Biochemist: What is the target, and where is the site?

Structural biologist: It is an EAL domain-containing protein from Pseudomonadaceae, possibly just one domain of it. The site is mostly strands and adjoining loops. Every structure and binding outcome here is computed, not measured.

Biochemist: The target sequence is MSQGLAGYRVELRRLNLNEILVAVYHAHQSIKLTQRILTNEQASNPFLLNTVVAAMRVEADAVGLFIEIPIAQDCLTA

The starting nanobody, numbered sequentially along its chain, is QVQLQESGGGLVQAGDSLRLSCAASGRTFSIYIMGWFRQAPGKEREFVAASARSTYYADSVKGRFTISRNNAKNTVYLQMNSLKPEDTAVYYCVADSASNTDGIDRAEVIDYWGQGTQVTVSS

Structure prediction before any mutation:
Amino acid sequence: MSQGLAGYRVELRRLNLNEILVAVYHAHQSIKLTQRILTNEQASNPFLLNTVVAAMRVEADAVGLFIEIPIAQDCLTA
Amino acid sequence: QVQLQESGGGLVQAGDSLRLSCAASGRTFSIYIMGWFRQAPGKEREFVAASARSTYYADSVKGRFTISRNNAKNTVYLQMNSLKPEDTAVYYCVADSASNTDGIDRAEVIDYWGQGTQVTVSS
């Protein structure tokens, strides 16, 4: 996980017996860029985990580029 | 940081309409998923609606409530039509700074909450 998200602050929080929140923050600002709720299976299966981490990296990179440019407002909403 | 302030709550009768507004502050408003939760007396907070790339609604409000968003004014709205007594609750504007579809309906992962505005629907 840490290699796929190098350059970000990653926080993990257990939500319940079966779910973990993975939240990705900007390295230097208190801004959450993306997050996922993982099941225990997703967190423990390298293939599933790598897929999720890759998607989170793409999202974090994209949001990080736009946090300083207000004109990108509608482009970032999903 | 995002600060959220709701307005438009009140006392209405069953069948009436009401429009809630939520003003957001913060330079990064456009990157947030915005939405509404509500909490009835003695109950846990429940998801109502969210505006992200698409709009999402709780089953109990589909067809009656409409969420909309004006990014130029940093404001999200909840149009509530055909109100029922069971819609009585404190309504909270919420925001989450992540591009994330997995947790929009989960109160425990939402970053930012308004103070709430009371909506009371009498029979």
């Amino acid at each position: 996980m840490s290699q796929g998200l190098a350059g970000y602050r990653v926080e993990l929080r257990r939500l319940n017996l079966n779910e973990i929140l993975v939240a990705v923050y900007h390295a230097h600002q208190s801004i959450k860029l993306t997050q996922r709720i993982l099941t225990n299976e997703q967190a423990s299966n390298p293939f599933l985990l790598n897929t999720v981490v890759a998607a989170m990296r793409v999202e974090a990179d994209a949001v990080g580029l736009f946090i300083e440019i207000p004109i990108a407002q509608d482009c970032l909403t999903a | 940081q995002v600060q959220l302030q709701e307005s438009g709550g009140g006392l209405v009768q069953a069948g009436d309409s009401l429009r809630l507004s939520c003003a957001a502050s913060g330079r990064t408003f456009s990157i947030y998923i915005m939405g509404w939760f509500r909490q009835a007396p003695g109950k846990e907070r429940e998801f109502v609606a969210a505006s992200a790339r698409s709009t999402y609604y709780a089953d109990s409000v589909k067809g009656r409530f409409t969420i909309s968003r004006n990014n130029a004014k940093n404001t999200v709205y909840l149009q509530m039509n055909s109100l029922k007594p069971e819609d009585t609750a404190v309504y909270y504007c919420v925001a989450d700074s992540a591009s994330n579809t997995d947790g929009i309906d989960r109160a425990e992962v939402i970053d930012y909450w308004g103070q709430g505005t009371q909506v009371t629907v009498s029979s």

Take binder substitutions Tyr32Trp, Asp96Gly and Ala98Phe. Tyr32 has no steady contact, Asp96 salt-bridges target Lys32, and Ala98 packs against target Thr34. Is predicted binding up, down or flat?

Structural biologist: Down, with no reliable pose. Losing the salt bridge may contribute, as may the added bulk.

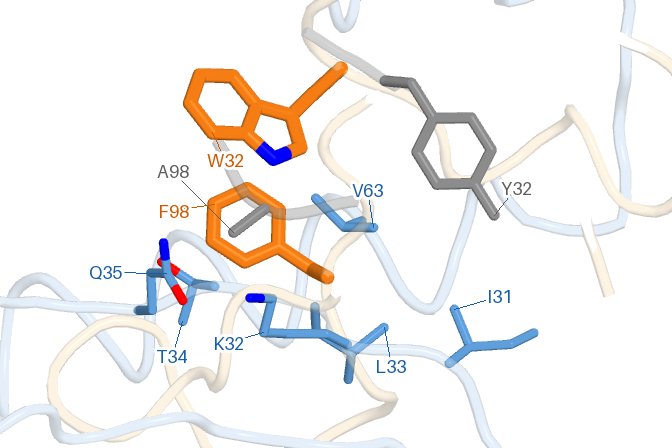
Tyr32Trp and Ala98Phe overlaid on the parent pose near target Lys32 and Thr34, with old side chains gray, new ones orange and target residues blue. Each close-up shows one of several predicted models, with close polar atoms joined by dashes; the text follows the consensus of the predictions, so the two can differ.

Biochemist: Asn100 touches target Gln35, Glu108 makes a backbone hydrogen bond with target Arg13, and Ala52 and Ile104 lack steady contacts. Do Ala52Gly, Asn100Ser, Ile104Thr and Glu108Asp improve the modelled fit?

Structural biologist: No, predicted binding worsens. The pose is too uncertain to assign blame.

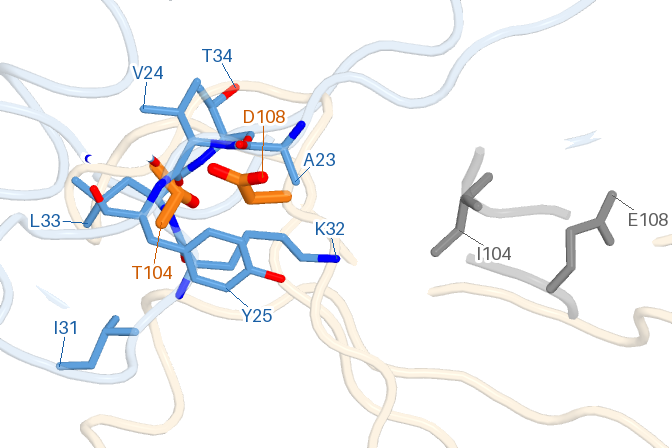
Glu108Asp and Ile104Thr overlaid on the parent pose near target Glu11, Tyr25 and Lys32.

Biochemist: How would Ala52Gly, Ser54Gly and Ser99Asp fare against the parent sequence? Only Ser99 grazes the target, around Thr34 and Glu59.

Structural biologist: Likely on par. The pose shifts and binder Ser30 meets target Ile31, but none of the new residues makes steady contact.

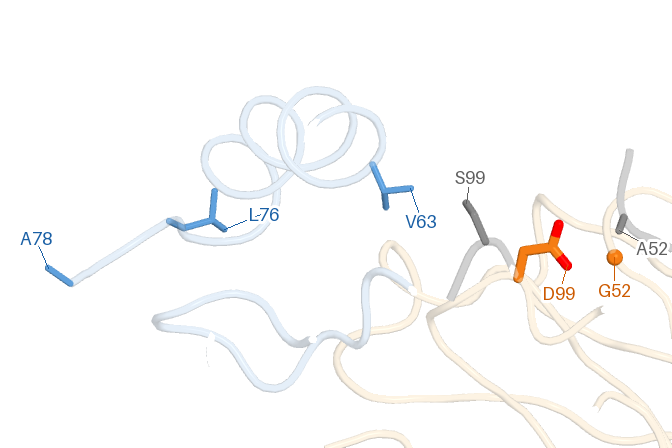
Ser99Asp and Ala52Gly with target Val63, Leu76 and Ala78.

Biochemist: How do Ser30Val, Ala98Tyr and Asn100His look? Ser30 is free, while Ala98 and Asn100 touch target Thr34 and Gln35, respectively.

Structural biologist: Unremarkable, with predicted binding about unchanged. In a shifted pose, Tyr98 lies along target residues 32 to 35 and hydrogen-bonds to Arg36 and Glu59. Binder Val109 leaves target Leu15, perhaps offsetting that.

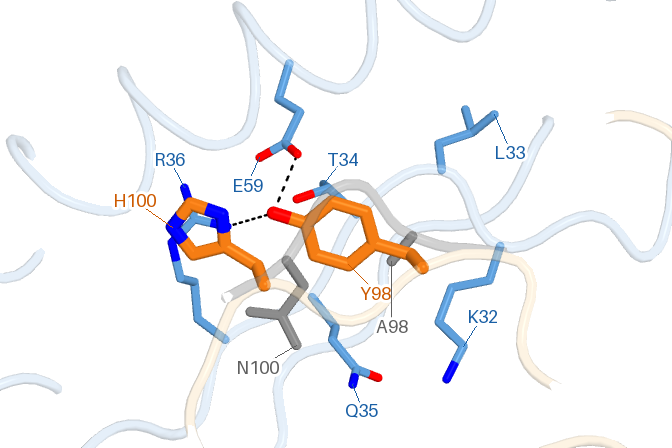
Ala98Tyr and Asn100His with target Lys32, Thr34, Arg36 and Glu59.

Biochemist: Should Arg27Leu, Ser30Asn, Asp96Arg and Arg106Leu bind worse? The first two positions lack steady contacts; Asp96 pairs with target Lys32, and Arg106 pairs with target Glu19 and touches Ile37.

Structural biologist: Yes, predicted worse, without a dependable pose. Neither salt bridge can form, and Arg96 might repel the lysine.

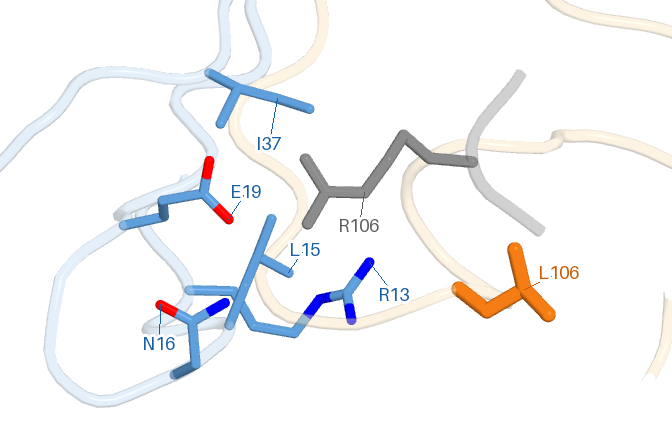
Arg106Leu overlaid on the parent pose near target Glu19 and Ile37.

Biochemist: Arg27 is free, Asn100 touches target Gln35, and Gly103 brushes target Ile37. Arg27Lys, Asn100Ser and Gly103Leu: gain, loss or wash?

Structural biologist: A predicted gain, and this becomes the parent sequence. The pose shifts, Ser100 loses contact, and Leu103 packs against target Gln35 and Ile37. Binder Glu108 replaces Val109 against target Leu15. Covering the nonpolar Ile37 plausibly helps, though leucine's share isn't isolated.

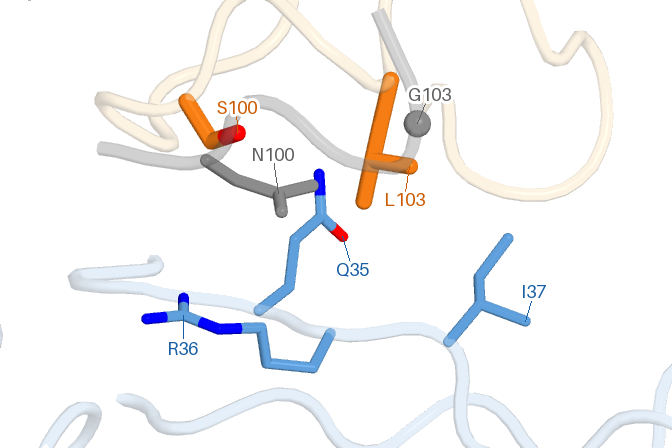
Gly103Leu and Asn100Ser with target Gln35, Arg36 and Ile37.

Biochemist: Ala98 now has no steady contact, Leu103 covers target Gln35 and Ile37, and Glu108 meets target Arg13 and Leu15. After Ala98Ser, Leu103Gly and Glu108Asp, up, down or flat?

Structural biologist: Down, in the prediction. Gly103 only brushes Ile37, and Asp108 keeps the Arg13 bond but loses Leu15. Shorter side chains probably cover less of that nonpolar surface.

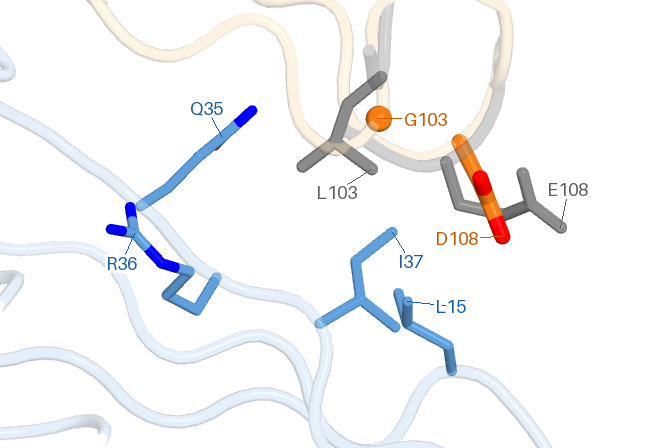
Glu108Asp and Leu103Gly with target Leu15, Gln35 and Ile37.

Biochemist: Ser99 skims target Leu33, Glu59 and Val63. Does Ser99Val improve complementarity?

Structural biologist: No, predicted binding is about unchanged, so the parent sequence stays. Val99 merely skims target Gln35, though binder Ala98 regains Thr34. Position 99 looks peripheral.

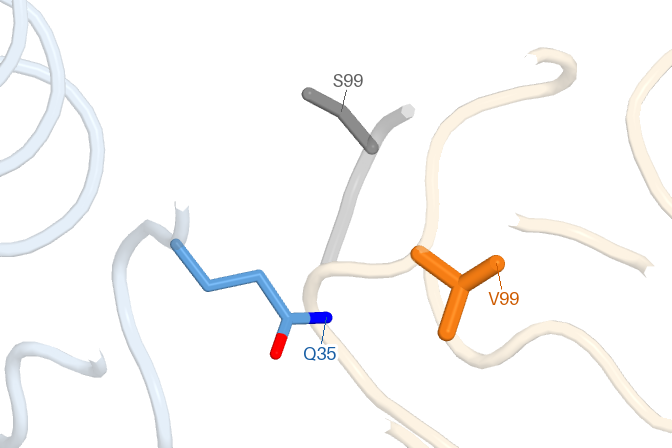
Ser99Val near target Gln35, with the old binder overlaid on the new pose.

Biochemist: Binder Ile31 packs against target Phe66 and Ile67, Tyr32 grazes target Ser30, Ser97 hydrogen-bonds to target Lys32's backbone, and Glu108 meets Arg13 and Leu15. How would Ile31Thr, Tyr32Arg, Ser97Thr and Glu108His fare?

Structural biologist: Likely far worse, with no credible pose. Several contacts are disturbed at once, so the cause is unclear.

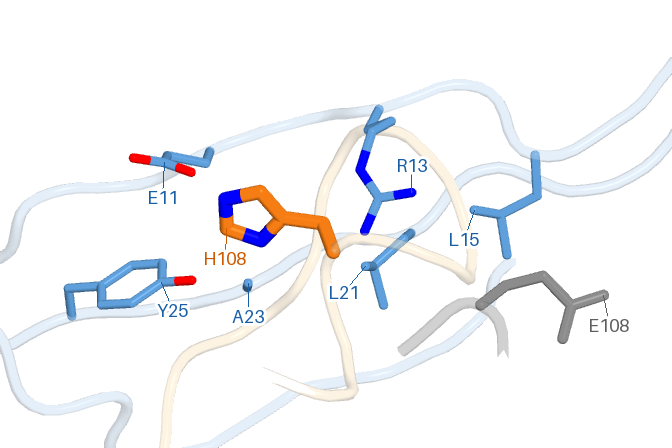
Glu108His overlaid on the parent pose near target Arg13, Leu15 and Leu21.

Biochemist: How do Asp96Ser, Ser97Asn, Arg106Lys and Glu108Lys look? The old residues engage target Lys32 and Gln35, Lys32's backbone, Glu19 and Ile37, and Arg13 and Leu15, respectively.

Structural biologist: Very poor: predicted binding deteriorates sharply and no convincing pose emerges. Removing acids beside the target's Lys32 and Arg13 may spoil the charge match.

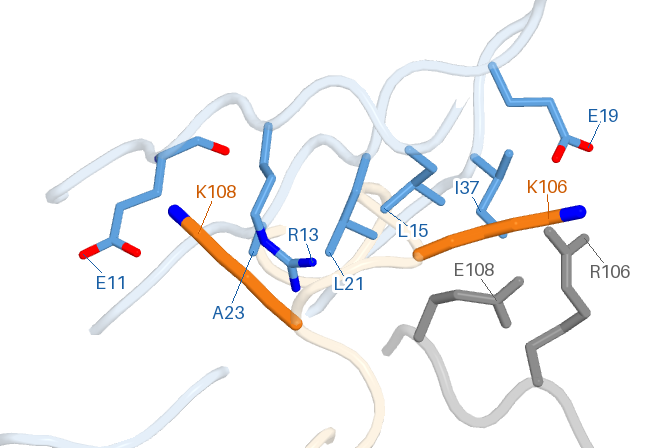
Arg106Lys and Glu108Lys overlaid on the parent pose near target Arg13, Leu15 and Glu19.

Biochemist: Ile110 has no steady target contact. Should Ile110Tyr bind worse?

Structural biologist: No, it is predicted to bind far better, and becomes the parent sequence. Tyr110 makes no steady contact either. However, binder Asp96 now packs against target Lys32, Ala98 against Thr34, and Val109 gains a backbone hydrogen bond with Gln35. Packing of Leu103 on Gln35 and Val109 on Leu21 is lost. The tyrosine may help shape the CDR3 loop, but that is inference.

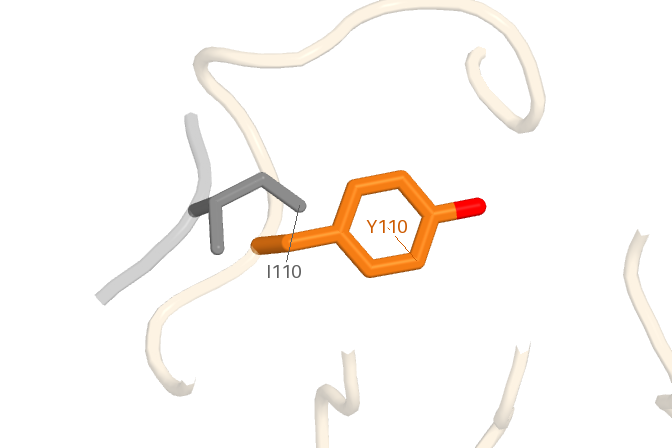
Ile110Tyr, with no target residue close enough to draw.

Biochemist: Lys27 grazes target Gln29 and Ser30, Thr28 is now free, and Asp96 holds target Lys32 and Gln35. Lys27Ser, Thr28Trp and Asp96Gln: gain, loss or wash?

Structural biologist: A large predicted loss, with no trustworthy pose. Glutamine can hydrogen-bond but lacks the charge for a salt bridge, one possible cause.

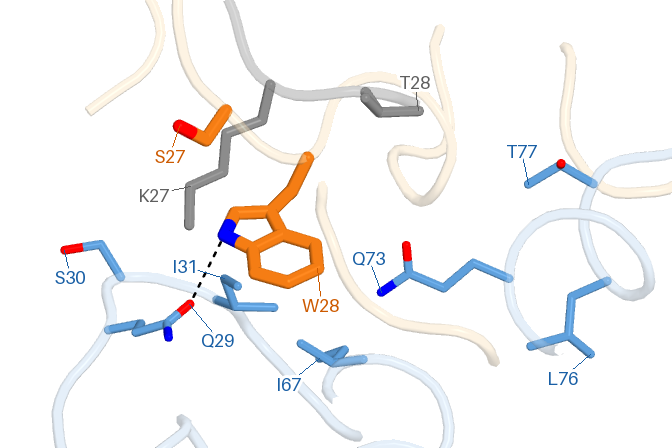
Thr28Trp and Lys27Ser with target Gln29, Ser30 and Ile67.

Biochemist: Next are Ile33Val, Ala52Gly, Ser99Val and Ala107Gly. Only Ser99 touches the target, faintly, at Glu59. Up, down or flat?

Structural biologist: Predicted binding is up, and all four enter the parent sequence. Gly52 and Val99 brush target Ala78, and binder Ala98 trades packing on target Gln35 for a backbone hydrogen bond. Ser99Val alone was neutral earlier, and these light contacts don't clearly explain the gain.

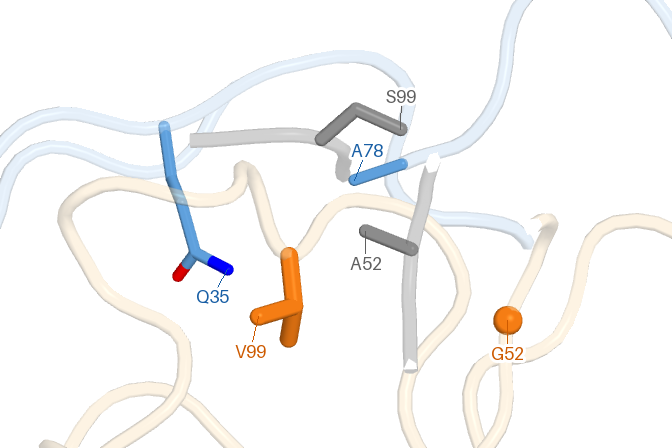
Ser99Val and Ala52Gly with target Gln35 and Ala78.

Biochemist: Ala98 sits against target Lys32 and Thr34 and bonds to Gln35; Phe29 and Thr101 lack steady contacts. Do Phe29Ser, Ala98Ser and Thr101His improve the fit?

Structural biologist: No, predicted binding worsens greatly. The pose shifts, and Ser98 keeps only Lys32. Despite new backbone bonds to that lysine, binder Asp96 loses target Gln35 and Arg106 leaves Ile37. Serine may suit this spot poorly, or losing Phe29 may unsettle CDR1.

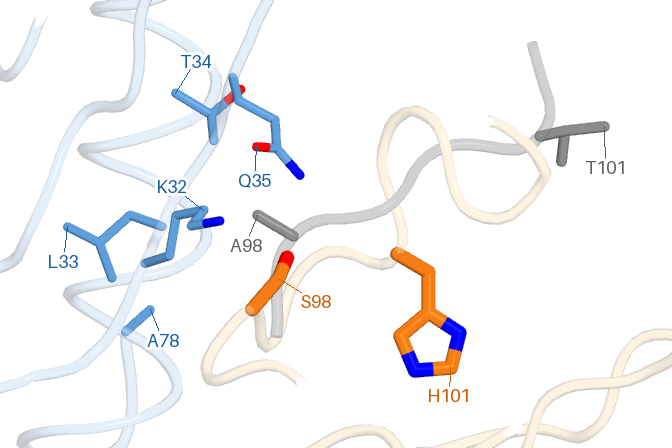
Ala98Ser and Thr101His with target Lys32, Thr34 and Gln35.

Biochemist: How would Lys27Asp, Asp96Ser, Ser100Asp and Tyr112Gly fare? Lys27 and Ser100 are free, Asp96 holds target Lys32 and Gln35, and Tyr112 grazes target Ser30.

Structural biologist: Likely far worse, with the pose unresolved. Acids added elsewhere apparently don't rescue a mutant lacking Asp96.

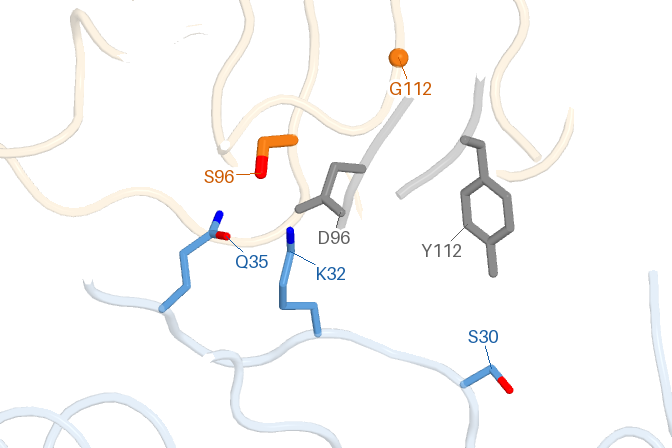
Asp96Ser and Tyr112Gly with target Ser30, Lys32 and Gln35.

Biochemist: Arg53 packs against target Ala78, with a backbone-to-backbone bond. Asp96, Glu108 and Tyr112 keep the contacts we've described. How do Arg53His, Asp96Ala, Glu108Tyr and Tyr112Ser look?

Structural biologist: Very poor, with predicted binding much weaker and no reliable pose. Losing both acids is a plausible but unseparated cause.

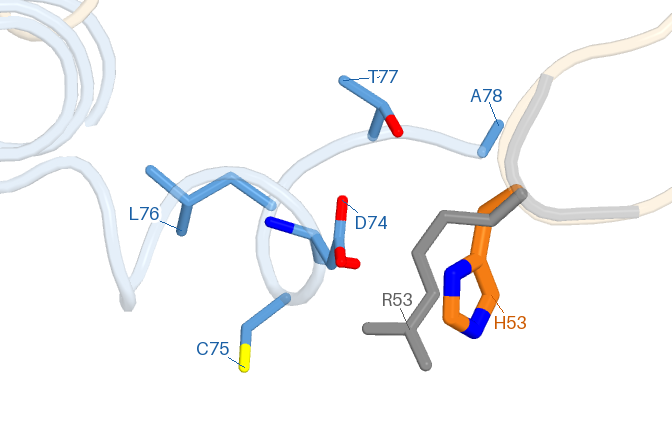
Arg53His overlaid on the parent pose near target Thr77 and Ala78.

Biochemist: Should Lys27Arg, Leu103Gly and Tyr110Ile bind worse? Of those, only Leu103 has a steady contact, with target Ile37.

Structural biologist: Yes, predicted far worse. The pose shifts and Arg27 hydrogen-bonds to target Gln73, but Gly103 hardly reaches Ile37. Binder Ala98 and Val109 lose their backbone bonds with target Gln35, which fits a supporting role for Tyr110.

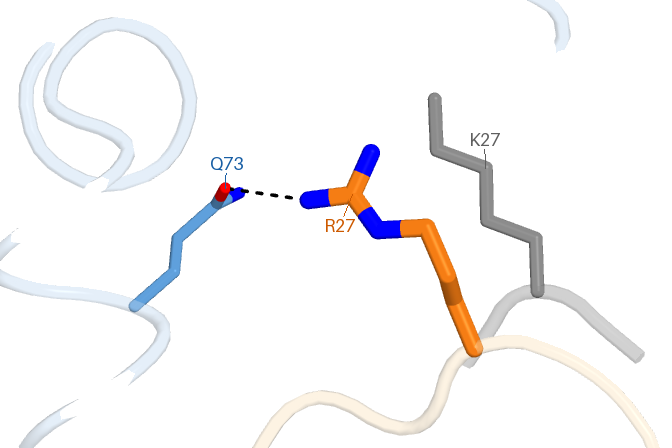
Lys27Arg near target Gln73, with the old binder overlaid on the new pose.

Biochemist: Binder Ile31 grazes target Ile31 and Gln73, Asp96 holds target Lys32 and Gln35, and Ser100 is free. Ile31Leu, Asp96Asn and Ser100Asp: gain, loss or wash?

Structural biologist: A large predicted loss. In a shifted pose Asp100 salt-bridges target Arg36, but Asn96 only brushes Lys32 and Gln35. Asparagine is nearly aspartate's shape, suggesting that the charge matters.

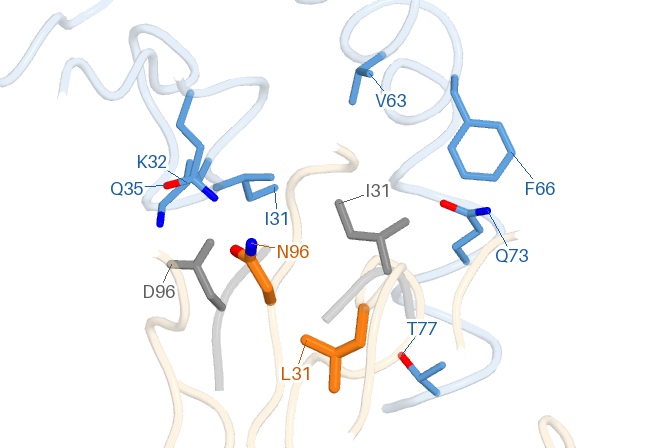
Asp96Asn and Ile31Leu with target Ile31, Lys32, Gln35 and Gln73.

Biochemist: Ala98 packs against target Lys32 and Thr34, with a backbone bond to Gln35. After Ala98Gly alone, up, down or flat?

Structural biologist: Far down, by prediction. The pose shifts and Gly98 only skims that stretch. Alanine's methyl probably supplies packing and restrains the backbone.

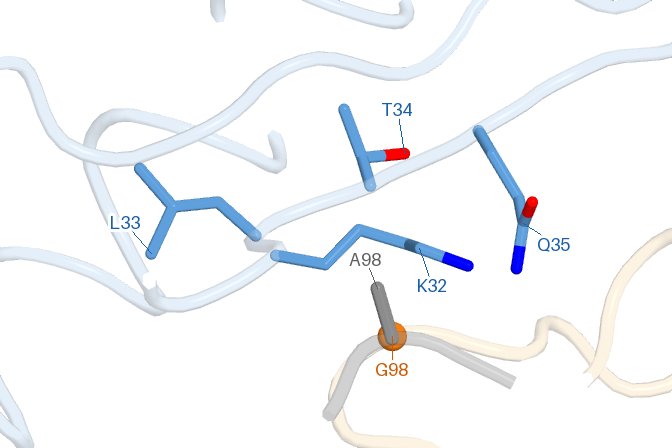
Ala98Gly with target Lys32, Leu33, Thr34 and Gln35.

Biochemist: Which design comes out best?

Structural biologist: The one carrying Arg27Lys, Ile33Val, Ala52Gly, Ser99Val, Asn100Ser, Gly103Leu, Ala107Gly and Ile110Tyr. It has a confident modelled interface and is predicted to bind far better than the start: QVQLQESGGGLVQAGDSLRLSCAASGKTFSIYVMGWFRQAPGKEREFVAASGRSTYYADSVKGRFTISRNNAKNTVYLQMNSLKPEDTAVYYCVADSAVSTDLIDRGEVYDYWGQGTQVTVSS

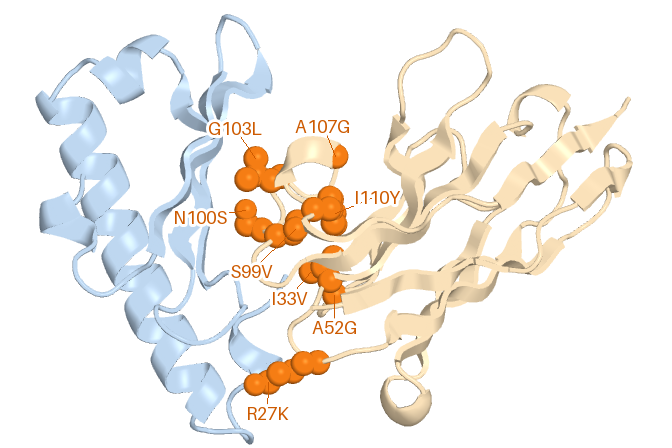
The final complex, target pale blue and binder pale orange, with side chains that differ from the start as orange spheres.

Biochemist: So what does this target want from a binder?

Structural biologist: The predictions favor a CDR3 lying along target Lys32 to Ile37. Binder Asp96 and Asp111 pair with target Lys32, and Ser97 bonds to its backbone. Ala98 and Val109 pack closely and make backbone bonds with target Gln35. Leu103 covers target Ile37, Arg106 pairs with Glu19, and Glu108 reaches Arg13 and Leu15. Outside CDR3, Arg53 holds target Ala78. Tyrosine is strongly favored over isoleucine at binder position 110, despite making no steady contact.

The predictions disfavor glycine at 98 and, less directly, serine there or glycine at 103. Tyrosine at 98 was tolerated in one early mutant, but without benefit. Every mutant replacing Asp96, Arg106 or Glu108 fared worse, though always alongside other substitutions, so the safer course is to keep those charges and side-chain lengths.